User: A lysine on a loop of my target, a lipoprotein from Pseudogulbenkiania, meets several side chains of a 66-residue minibinder. How does the interface look around it?

Target: MKTPPSFLVILTLISLVACGDSPPDASSQFQEQKVAELARQKAEQDKKREQKQAAYLQVVRDSLKDPDSAQFRDLQWSIDHEQYGDSLCGWVNAKNSLGWYVGFHPFAVTAKPLKGSPEGRLILPTEADDSQTQRINLVMLEQAGCGLSLNV

Starting binder: MSKFERILARSMELHARRLAEAGLDPGNLDEDAVIRDIMRHTGYTEEQAGKMFNVVSVQAAKEAAQ

Predicted structure:
Amino acid sequence: MKTPPSFLVILTLISLVACGDSPPDASSQFQEQKVAELARQKAEQDKKREQKQAAYLQVVRDSLKDPDSAQFRDLQWSIDHEQYGDSLCGWVNAKNSLGWYVGFHPFAVTAKPLKGSPEGRLILPTEADDSQTQRINLVMLEQAGCGLSLNV
Amino acid sequence: MSKFERILARSMELHARRLAEAGLDPGNLDEDAVIRDIMRHTGYTEEQAGKMFNVVSVQAAKEAAQ
């Protein structure tokens, strides 16, 4: 019976011709390794950005009467500011010493130290500030790149 | 030029001149001494004077970069 062996040989030959796809070629394996490496680099960069933001937010928390009550919103980065460096903009709401939330206030944390800031890198107007100090703080927020979205 | 800017510029000029007369680099200003001069002439608190020093310094750097 030559027909069954011929079918097996044909199937084997078709598999051999199609077997050009069995092992991935070196180019495909190289591209998969490159994609995995880029994904790892991105994950590491994302972790560093998260750690940087957590450190910047800690500057805000350290200035508050009740740091654990802090609520943050509208966080944005102002990158490569010549005079302030990278600045984190946002809004913060926290409890005062009486246990009441005081409402959201705009803030900036700068990379570079600031004169007249007891926290060193923080711009946070509060209702405890007089009107002149509040006006000055708003100008500094604007100069840090945080002003337009925060003043409206 | 605002009153604050004039007071700041004069204080910086006087301190730079004193450094030059002493044979020192006039660019090595004692910023805290300048801030104390501002407080004396404006009645600003130390916080306010320091913050305005930042504001004017940013404005001056921006103008110099034009």
């Amino acid at each position: 019976m030559k027909t069954p062996p011929s079918f097996l040989v044909i199937l084997t030959l078709i598999s051999l011709v199609a077997c050009g796809d069995s092992p991935p070629d070196a180019s495909s394996q190289f591209q998969e390794q490159k994609v995995a490496e880029l994904a790892r680099q991105k994950a590491e960069q994302d972790k560093k950005r998260e750690q940087k933001q957590a450190a910047y937010l800690q500057v805000v928390r350290d200035s508050l009467k009740d740091p654990d009550s802090a609520q943050f919103r509208d966080l944005q980065w102002s990158i490569d500011h010549e005079q302030y460096g990278d600045s984190l903009c946002g809004w913060v709401n926290a409890k005062n010493s009486l246990g009441w939330y005081v409402g959201f206030h705009p803030f900036a944390v700068t990379a570079k130290p600031l004169k007249g800031s007891p926290e060193g890198r923080l711009i946070l107007p509060t209702e405890a500030d007089d009107s002149q100090t509040q006006r000055i703080n708003l100008v500094m927020l604007e100069q840090a790149g945080c002003g337009l979205s925060l003043n409206v | 030029m605002s009153k604050f800017e004039r007071i700041l510029a004069r204080s910086m000029e006087l301190h730079a001149r004193r450094l030059a007369e002493a044979g020192l680099d006039p660019g090595n200003l004692d910023e805290d001494a300048v801030i104390r001069d501002i407080m004396r002439h404006t009645g600003y608190t130390e916080e306010q004077a320091g913050k305005m020093f930042n504001v004017v310094s940013v404005q001056a750097a921006k103008e110099a970069a034009q």

Expert: That is target K115. It forms salt bridges with E31 and D32 on the binder's second helix and rests against I35, while binder N54 hydrogen-bonds to its backbone. The binder's third helix lies along a target helix spanning Q132 to Q143 and reaches the loop carrying Q83 and Y84. Every structure and binding outcome here comes from computation, with nothing measured.

Each step makes replacements in the template, the best design so far. Residues I mention with numbers above 66 belong to the target, and the rest to the binder.

User: Might you tell me whether K to Y at position 51 weakens predicted binding?

Expert: Yes, it predicts a far weaker binder. K51, on helix 3, sits among target G116, I136 and M140 and hydrogen-bonds to N137. With tyrosine, no reliable binding arrangement emerges. A rigid ring probably cannot copy lysine's flexible stem and polar tip.

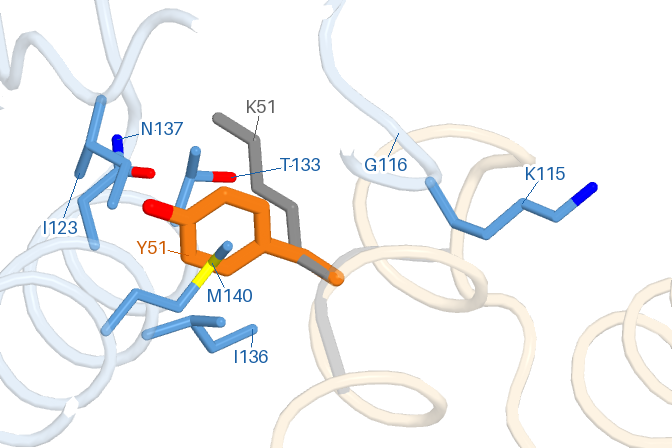
K to Y at position 51, overlaid on the template pose, with the old side chain gray, the new one orange and target residues, including I136, N137 and M140, blue. Each close-up shows one of several predicted models, with close polar atoms joined by dashes; the text counts only contacts that most of the models share.

User: With E to N at position 31 and Y to H at position 44, is modelled binding worse than the template's?

Expert: Yes, far worse in the model. E31 pairs with target K115, and Y44, in a loop, hydrogen-bonds to Q132. The variant has no dependable placement. Lost charge or shorter reach could be responsible.

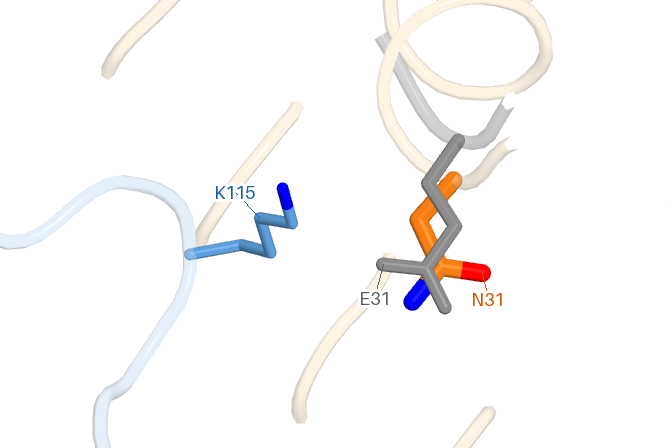
E to N at position 31, overlaid on the template pose beside target K115.

User: Tag K to D at position 51 plus V to Y at position 55: better, worse or tie.

Expert: Worse, by a large predicted margin. Aspartate shortens side chain 51 and reverses its charge, while tyrosine adds bulk where V55, on helix 3, meets target V139 and Q143. Either might explain why the complex becomes uncertain.

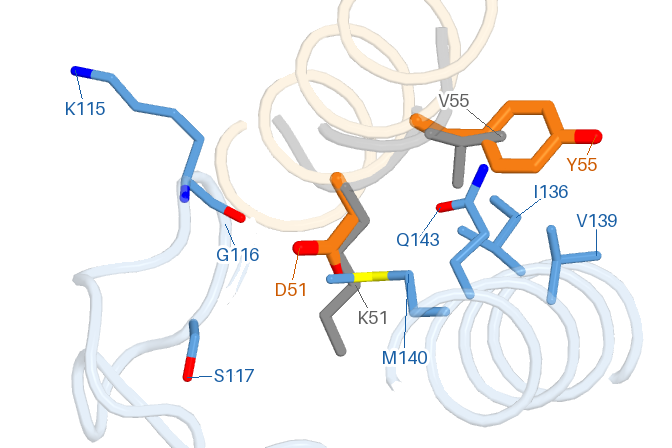
K to D at position 51 and V to Y at position 55, overlaid on the template pose near target I136, M140 and Q143.

User: Q to G at position 48: good idea or bad idea for binding?

Expert: Bad idea; predicted binding drops. Q48 hydrogen-bonds to target D130 and T133. Glycine has no side chain to do that and may also loosen helix 3. Where this variant sits is unclear.

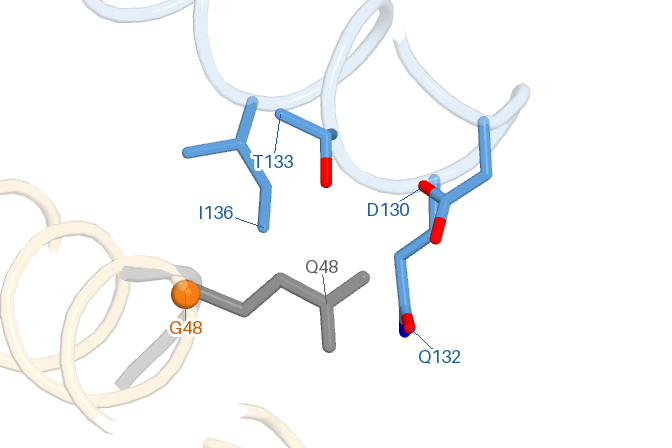
Q to G at position 48, near target D130 and T133.

User: Do E to R at position 31 and K to H at position 51 make a weaker binder in the prediction?

Expert: Yes, it is predicted to be much weaker, with no trustworthy fit. Arginine puts a positive charge where E31 attracts target K115, and histidine may miss lysine's bond to N137. Their effects cannot be separated here.

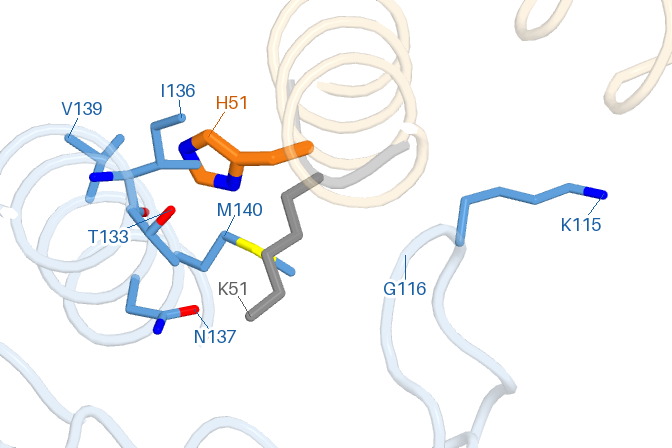
K to H at position 51, overlaid on the template pose near target I136, N137 and M140.

User: After K to L at position 51 and V to S at position 55, is computed binding worse?

Expert: Yes, it computes as far worse, and the geometry is unresolved. Leucine cannot hydrogen-bond to target N137 as lysine does, and serine offers V139 less nonpolar surface than valine. Both losses may contribute.

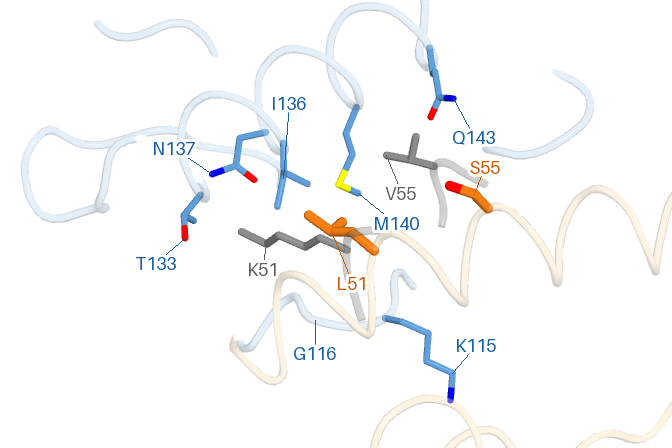
K to L at position 51 and V to S at position 55, overlaid on the template pose near target N137, M140 and Q143.

User: Tag E to K at position 47 with K to H at position 51: better, worse or tie.

Expert: Worse, and the predicted loss is large. E47, on helix 3, lies near the similarly charged target D129, so lysine could ease a repulsion. But K51 is gone again, and the binder finds no convincing seat.

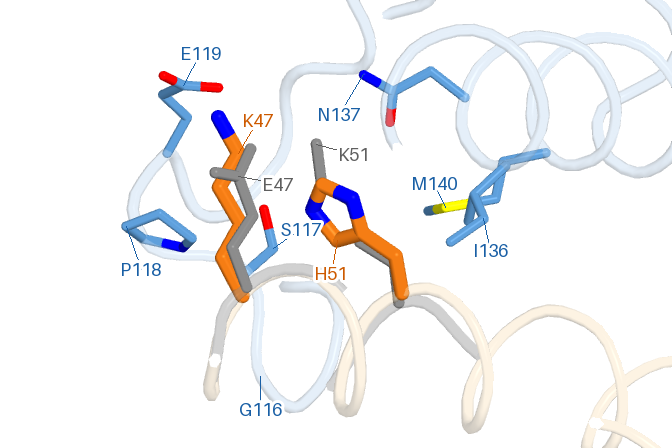
E to K at position 47 and K to H at position 51, near target P118, E119 and N137.

User: G to H at position 50 and A to T at position 61: good idea or bad?

Expert: Bad idea; expected binding falls. On helix 3, G50 just grazes target K115 and G116, and A61 rests on Q83. Larger side chains may crowd these loops, though the variant's placement is too uncertain to tell.

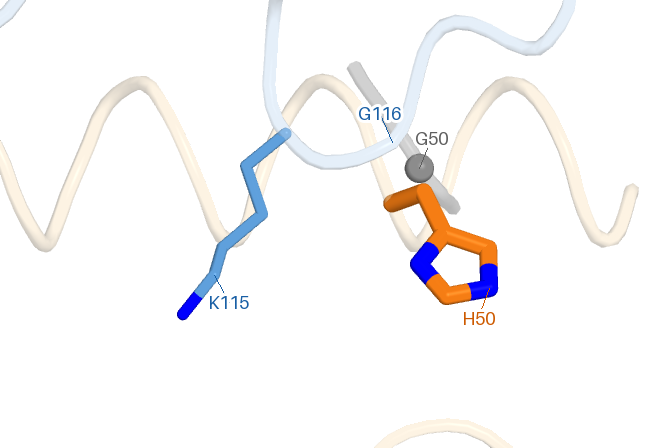
G to H at position 50, beside target K115 and G116.

User: I wonder whether V to F at position 55 with A to S at position 61 weakens modelled binding.

Expert: Yes, modelled binding is far weaker. V55 fits against target V139 and Q143, and A61 against Q83, whereas the variant lacks a clear docking position. The ring may be too large, but the serine is not ruled out.

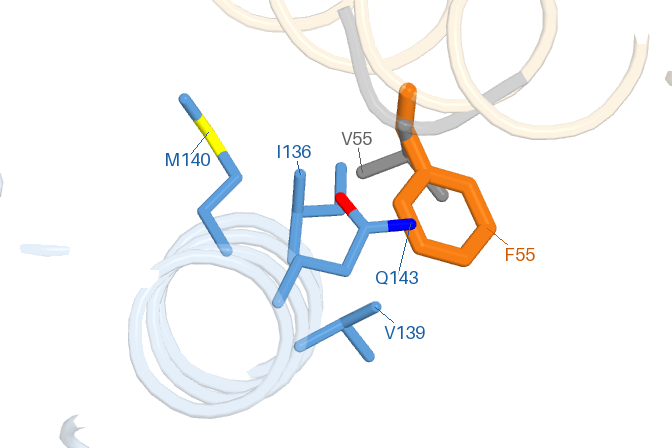
V to F at position 55, overlaid on the template pose near target V139 and Q143.

User: After M to V at position 52, is predicted binding worse than the template's?

Expert: Yes, it is predicted to bind worse. M52 reaches from helix 3 to target I136. Valine is shorter and less suited to helices, which may be why no secure arrangement appears.

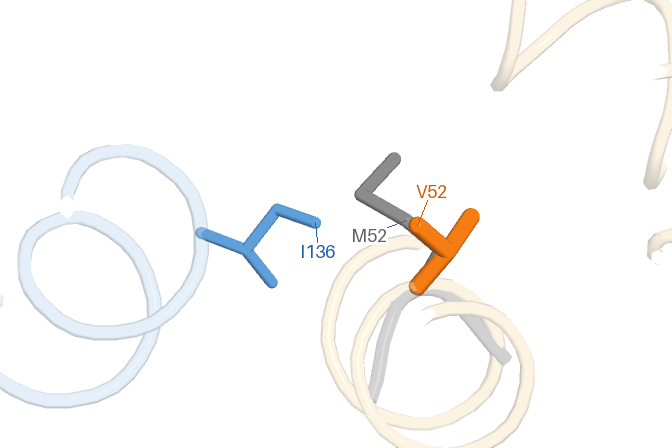
M to V at position 52, beside target I136.

User: Tag E to D at position 47 plus V to L at position 58: better, worse or tie.

Expert: Worse, by a wide computed margin, and without a credible bound structure. Aspartate retains the negative charge that lies near target D129. Leucine enlarges a side chain nestled against Q83, Y84 and Q143, so crowding is plausible.

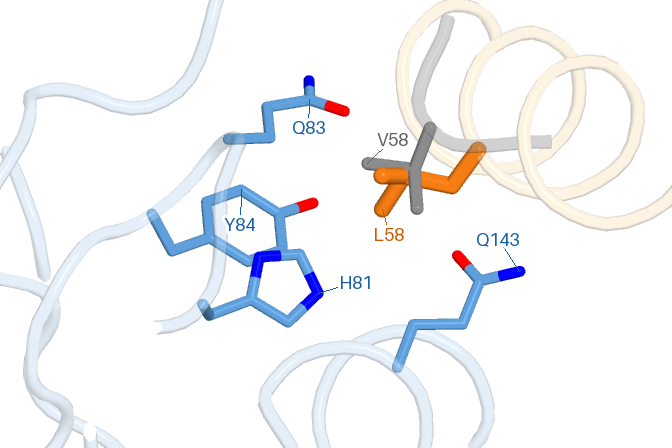
V to L at position 58, near target Q83, Y84 and Q143.

User: E to Q at position 47: good idea or bad?

Expert: Neither, really. Predicted binding holds about steady. Glutamine removes the like charge near target D129 and leans on P118, suggesting that the charge matters little. The starting design remains the template.

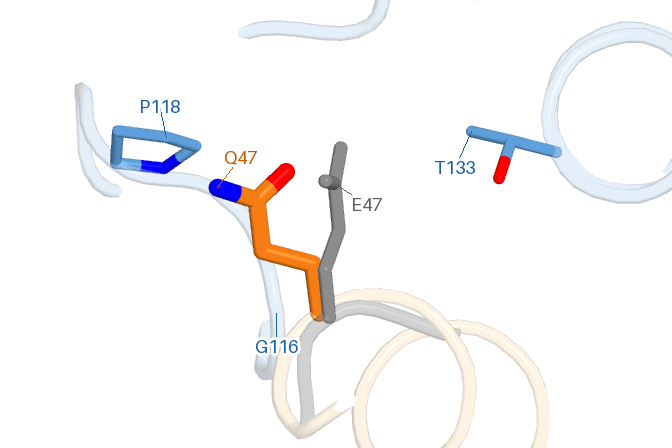
E to Q at position 47, near target G116, P118 and T133.

User: Might S to A at position 57 and V to A at position 58 weaken predicted binding?

Expert: Not weaker; predicted to be stronger, in fact. S57 has no lasting target contact, while A57 brushes Q83. A58 keeps valine's partners, Q83, Y84 and Q143, and binder N54 gains contact with L114. Small, helix-friendly alanines may let helix 3 settle closer, though neither earns the credit alone. Both enter the template.

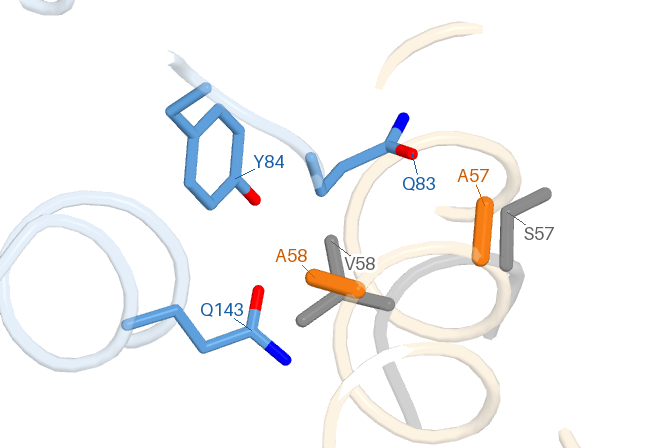
S to A at position 57 and V to A at position 58, near target Q83, Y84 and Q143.

User: With R to Y at position 18, is modelled binding worse than this new template's?

Expert: No, it binds better in the model. Neither residue at this helix 1 position keeps contact with the target. Elsewhere, Y44 gains packing against target I136, D32 loses its bridge to K115, and E47 is no longer close to D129. The effect seems indirect, and the contacts do not clearly explain it. Y18 is carried forward.

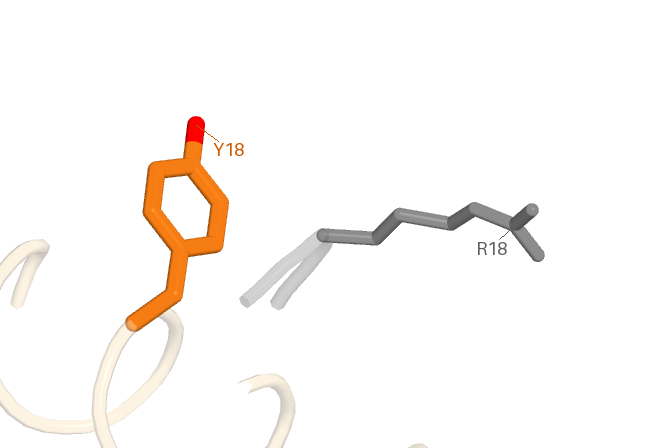
R to Y at position 18, with the old binder overlaid on the new pose and no target residue close enough to draw.

User: Tag A to L at position 58: better, worse or tie.

Expert: Worse, with a steep predicted drop. In the current template, A58 touches target Q83 and Y84. Leucine meets H81, Q83 and Q143 but leaves Y84. Both it and N54 gain backbone hydrogen bonds with Q83, yet K51 loses contact with T133, and F53 with K115. The extra bulk probably shifts helix 3, in keeping with the earlier leucine variant. Alanine stays.

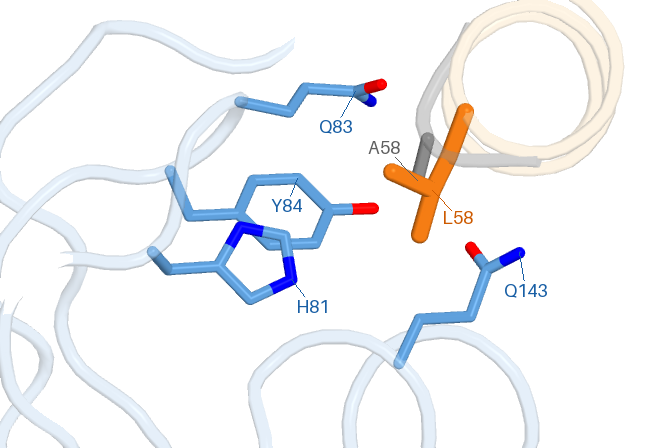
A to L at position 58, near target H81, Q83, Y84 and Q143.

User: E to Y at position 31 and G to N at position 50: good idea or bad?

Expert: Bad idea; computed binding drops sharply, leaving the placement in doubt. Tyrosine gives up E31's charge pairing with target K115, and asparagine adds a side chain where G50 skims that same loop. Either could disturb the fit.

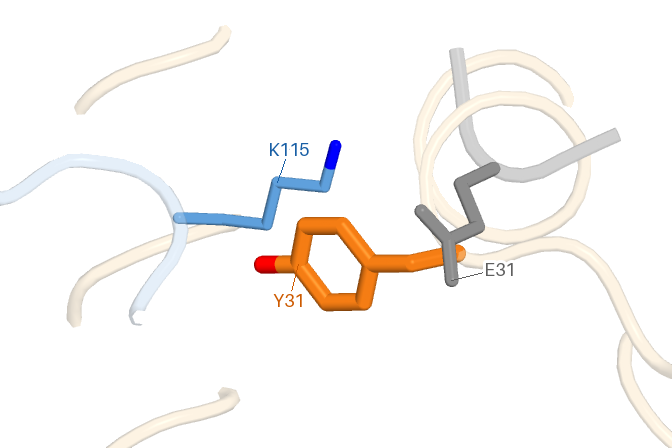
E to Y at position 31, overlaid on the template pose beside target K115.

User: Can you tell me whether I to W at position 35 and F to K at position 53 weaken expected binding?

Expert: Yes, expect a far weaker binder. I35 on helix 2 and F53 on helix 3 both press against target K115, and the variant cannot be placed reliably. Tryptophan may crowd that lysine, while K53 may repel it.

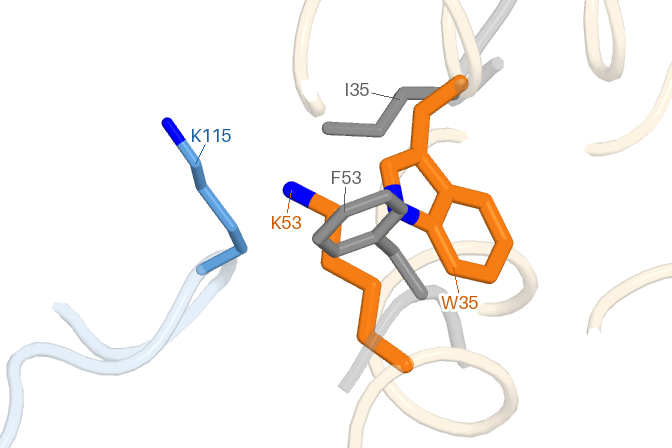
I to W at position 35 and F to K at position 53, overlaid on the template pose beside target K115.

User: After M to Q at position 12 and R to E at position 17, is predicted binding worse?

Expert: No, it is predicted to bind far better. These helix 1 positions make no persistent target contact before or after. However, K3 on the same helix now meets target Q132, and F4 meets R135 and I136, while M52 leaves I136. The pair may reposition helix 1, though their separate roles are unknown. Both join the template.

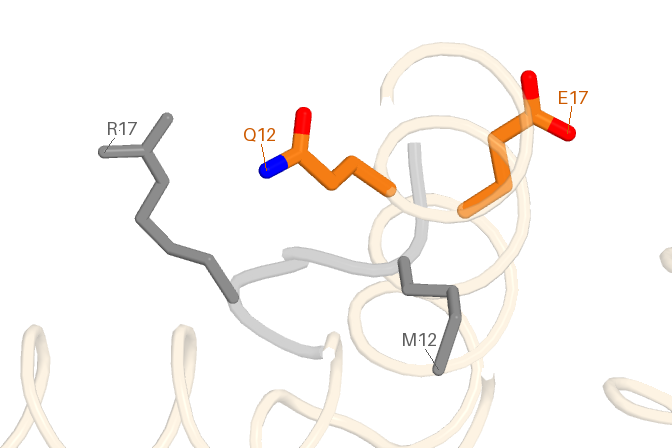
M to Q at position 12 and R to E at position 17, with the old binder overlaid on the new pose and no target residue close enough to draw.

User: Tag S to Q at position 2 with F to T at position 53: better, worse or tie.

Expert: Worse, by a large modelled margin, with no well-defined complex. S2, in a loop, only lightly meets target R135, whereas F53 lies against K115. Losing the ring is a plausible cause, but this step does not isolate it.

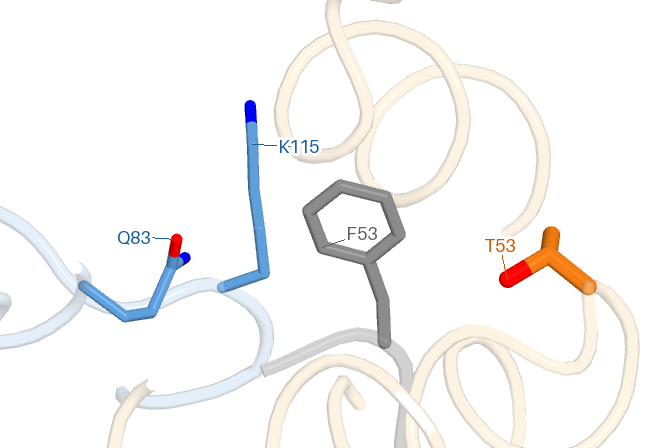
F to T at position 53, overlaid on the template pose near target Q83 and K115.

User: Which design comes out best, and what does this target want?

Expert: The best design is: MSKFERILARSQELHAEYLAEAGLDPGNLDEDAVIRDIMRHTGYTEEQAGKMFNVVAAQAAKEAAQ

It carries Q12, E17, Y18, A57 and A58. Its predicted binding is far better than the starting design's, and its interface is modelled with confidence.

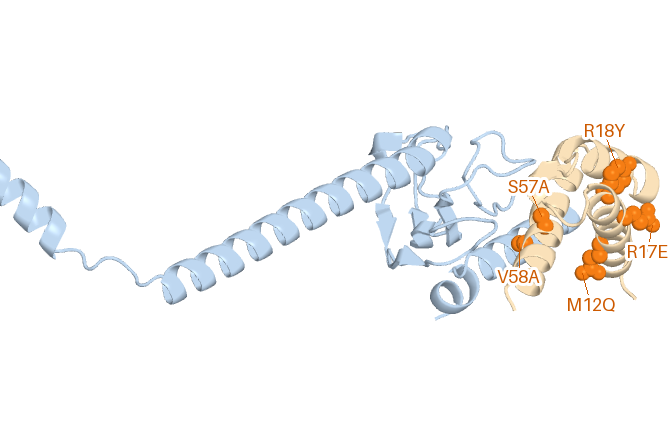
The whole final complex, with the target pale blue, the binder pale orange and side chains that differ from the start as orange spheres.

Along the target helix, the predictions favor lysine at binder position 51, lying across I136 and M140 and hydrogen-bonding to N137 and the G116 backbone. They also favor glutamine at 48 for D130 and T133. Methionine beats valine at 52 in the starting design, although its contact later disappears. F4, Y44 and V55 supply nonpolar surface, with Y44 also bonding to Q132.

Around target K115, the favored design offers acidic E31, hydrophobic I35 and F53, hydrogen-bonding N54 and tiny G50. Toward the Q83 loop it presents alanines at 57, 58 and 61. Many of these preferences rest on paired replacements, and those for F4 and N54 on contacts alone.

The predictions argue against replacing K51, stripping the side chain from 48 or putting leucine at 58, and less directly against aromatic rings at 55 or positive charges beside K115. Position 47 tolerates glutamine, and helix 1 positions away from the interface are worth varying, since they can raise predicted binding without touching the target.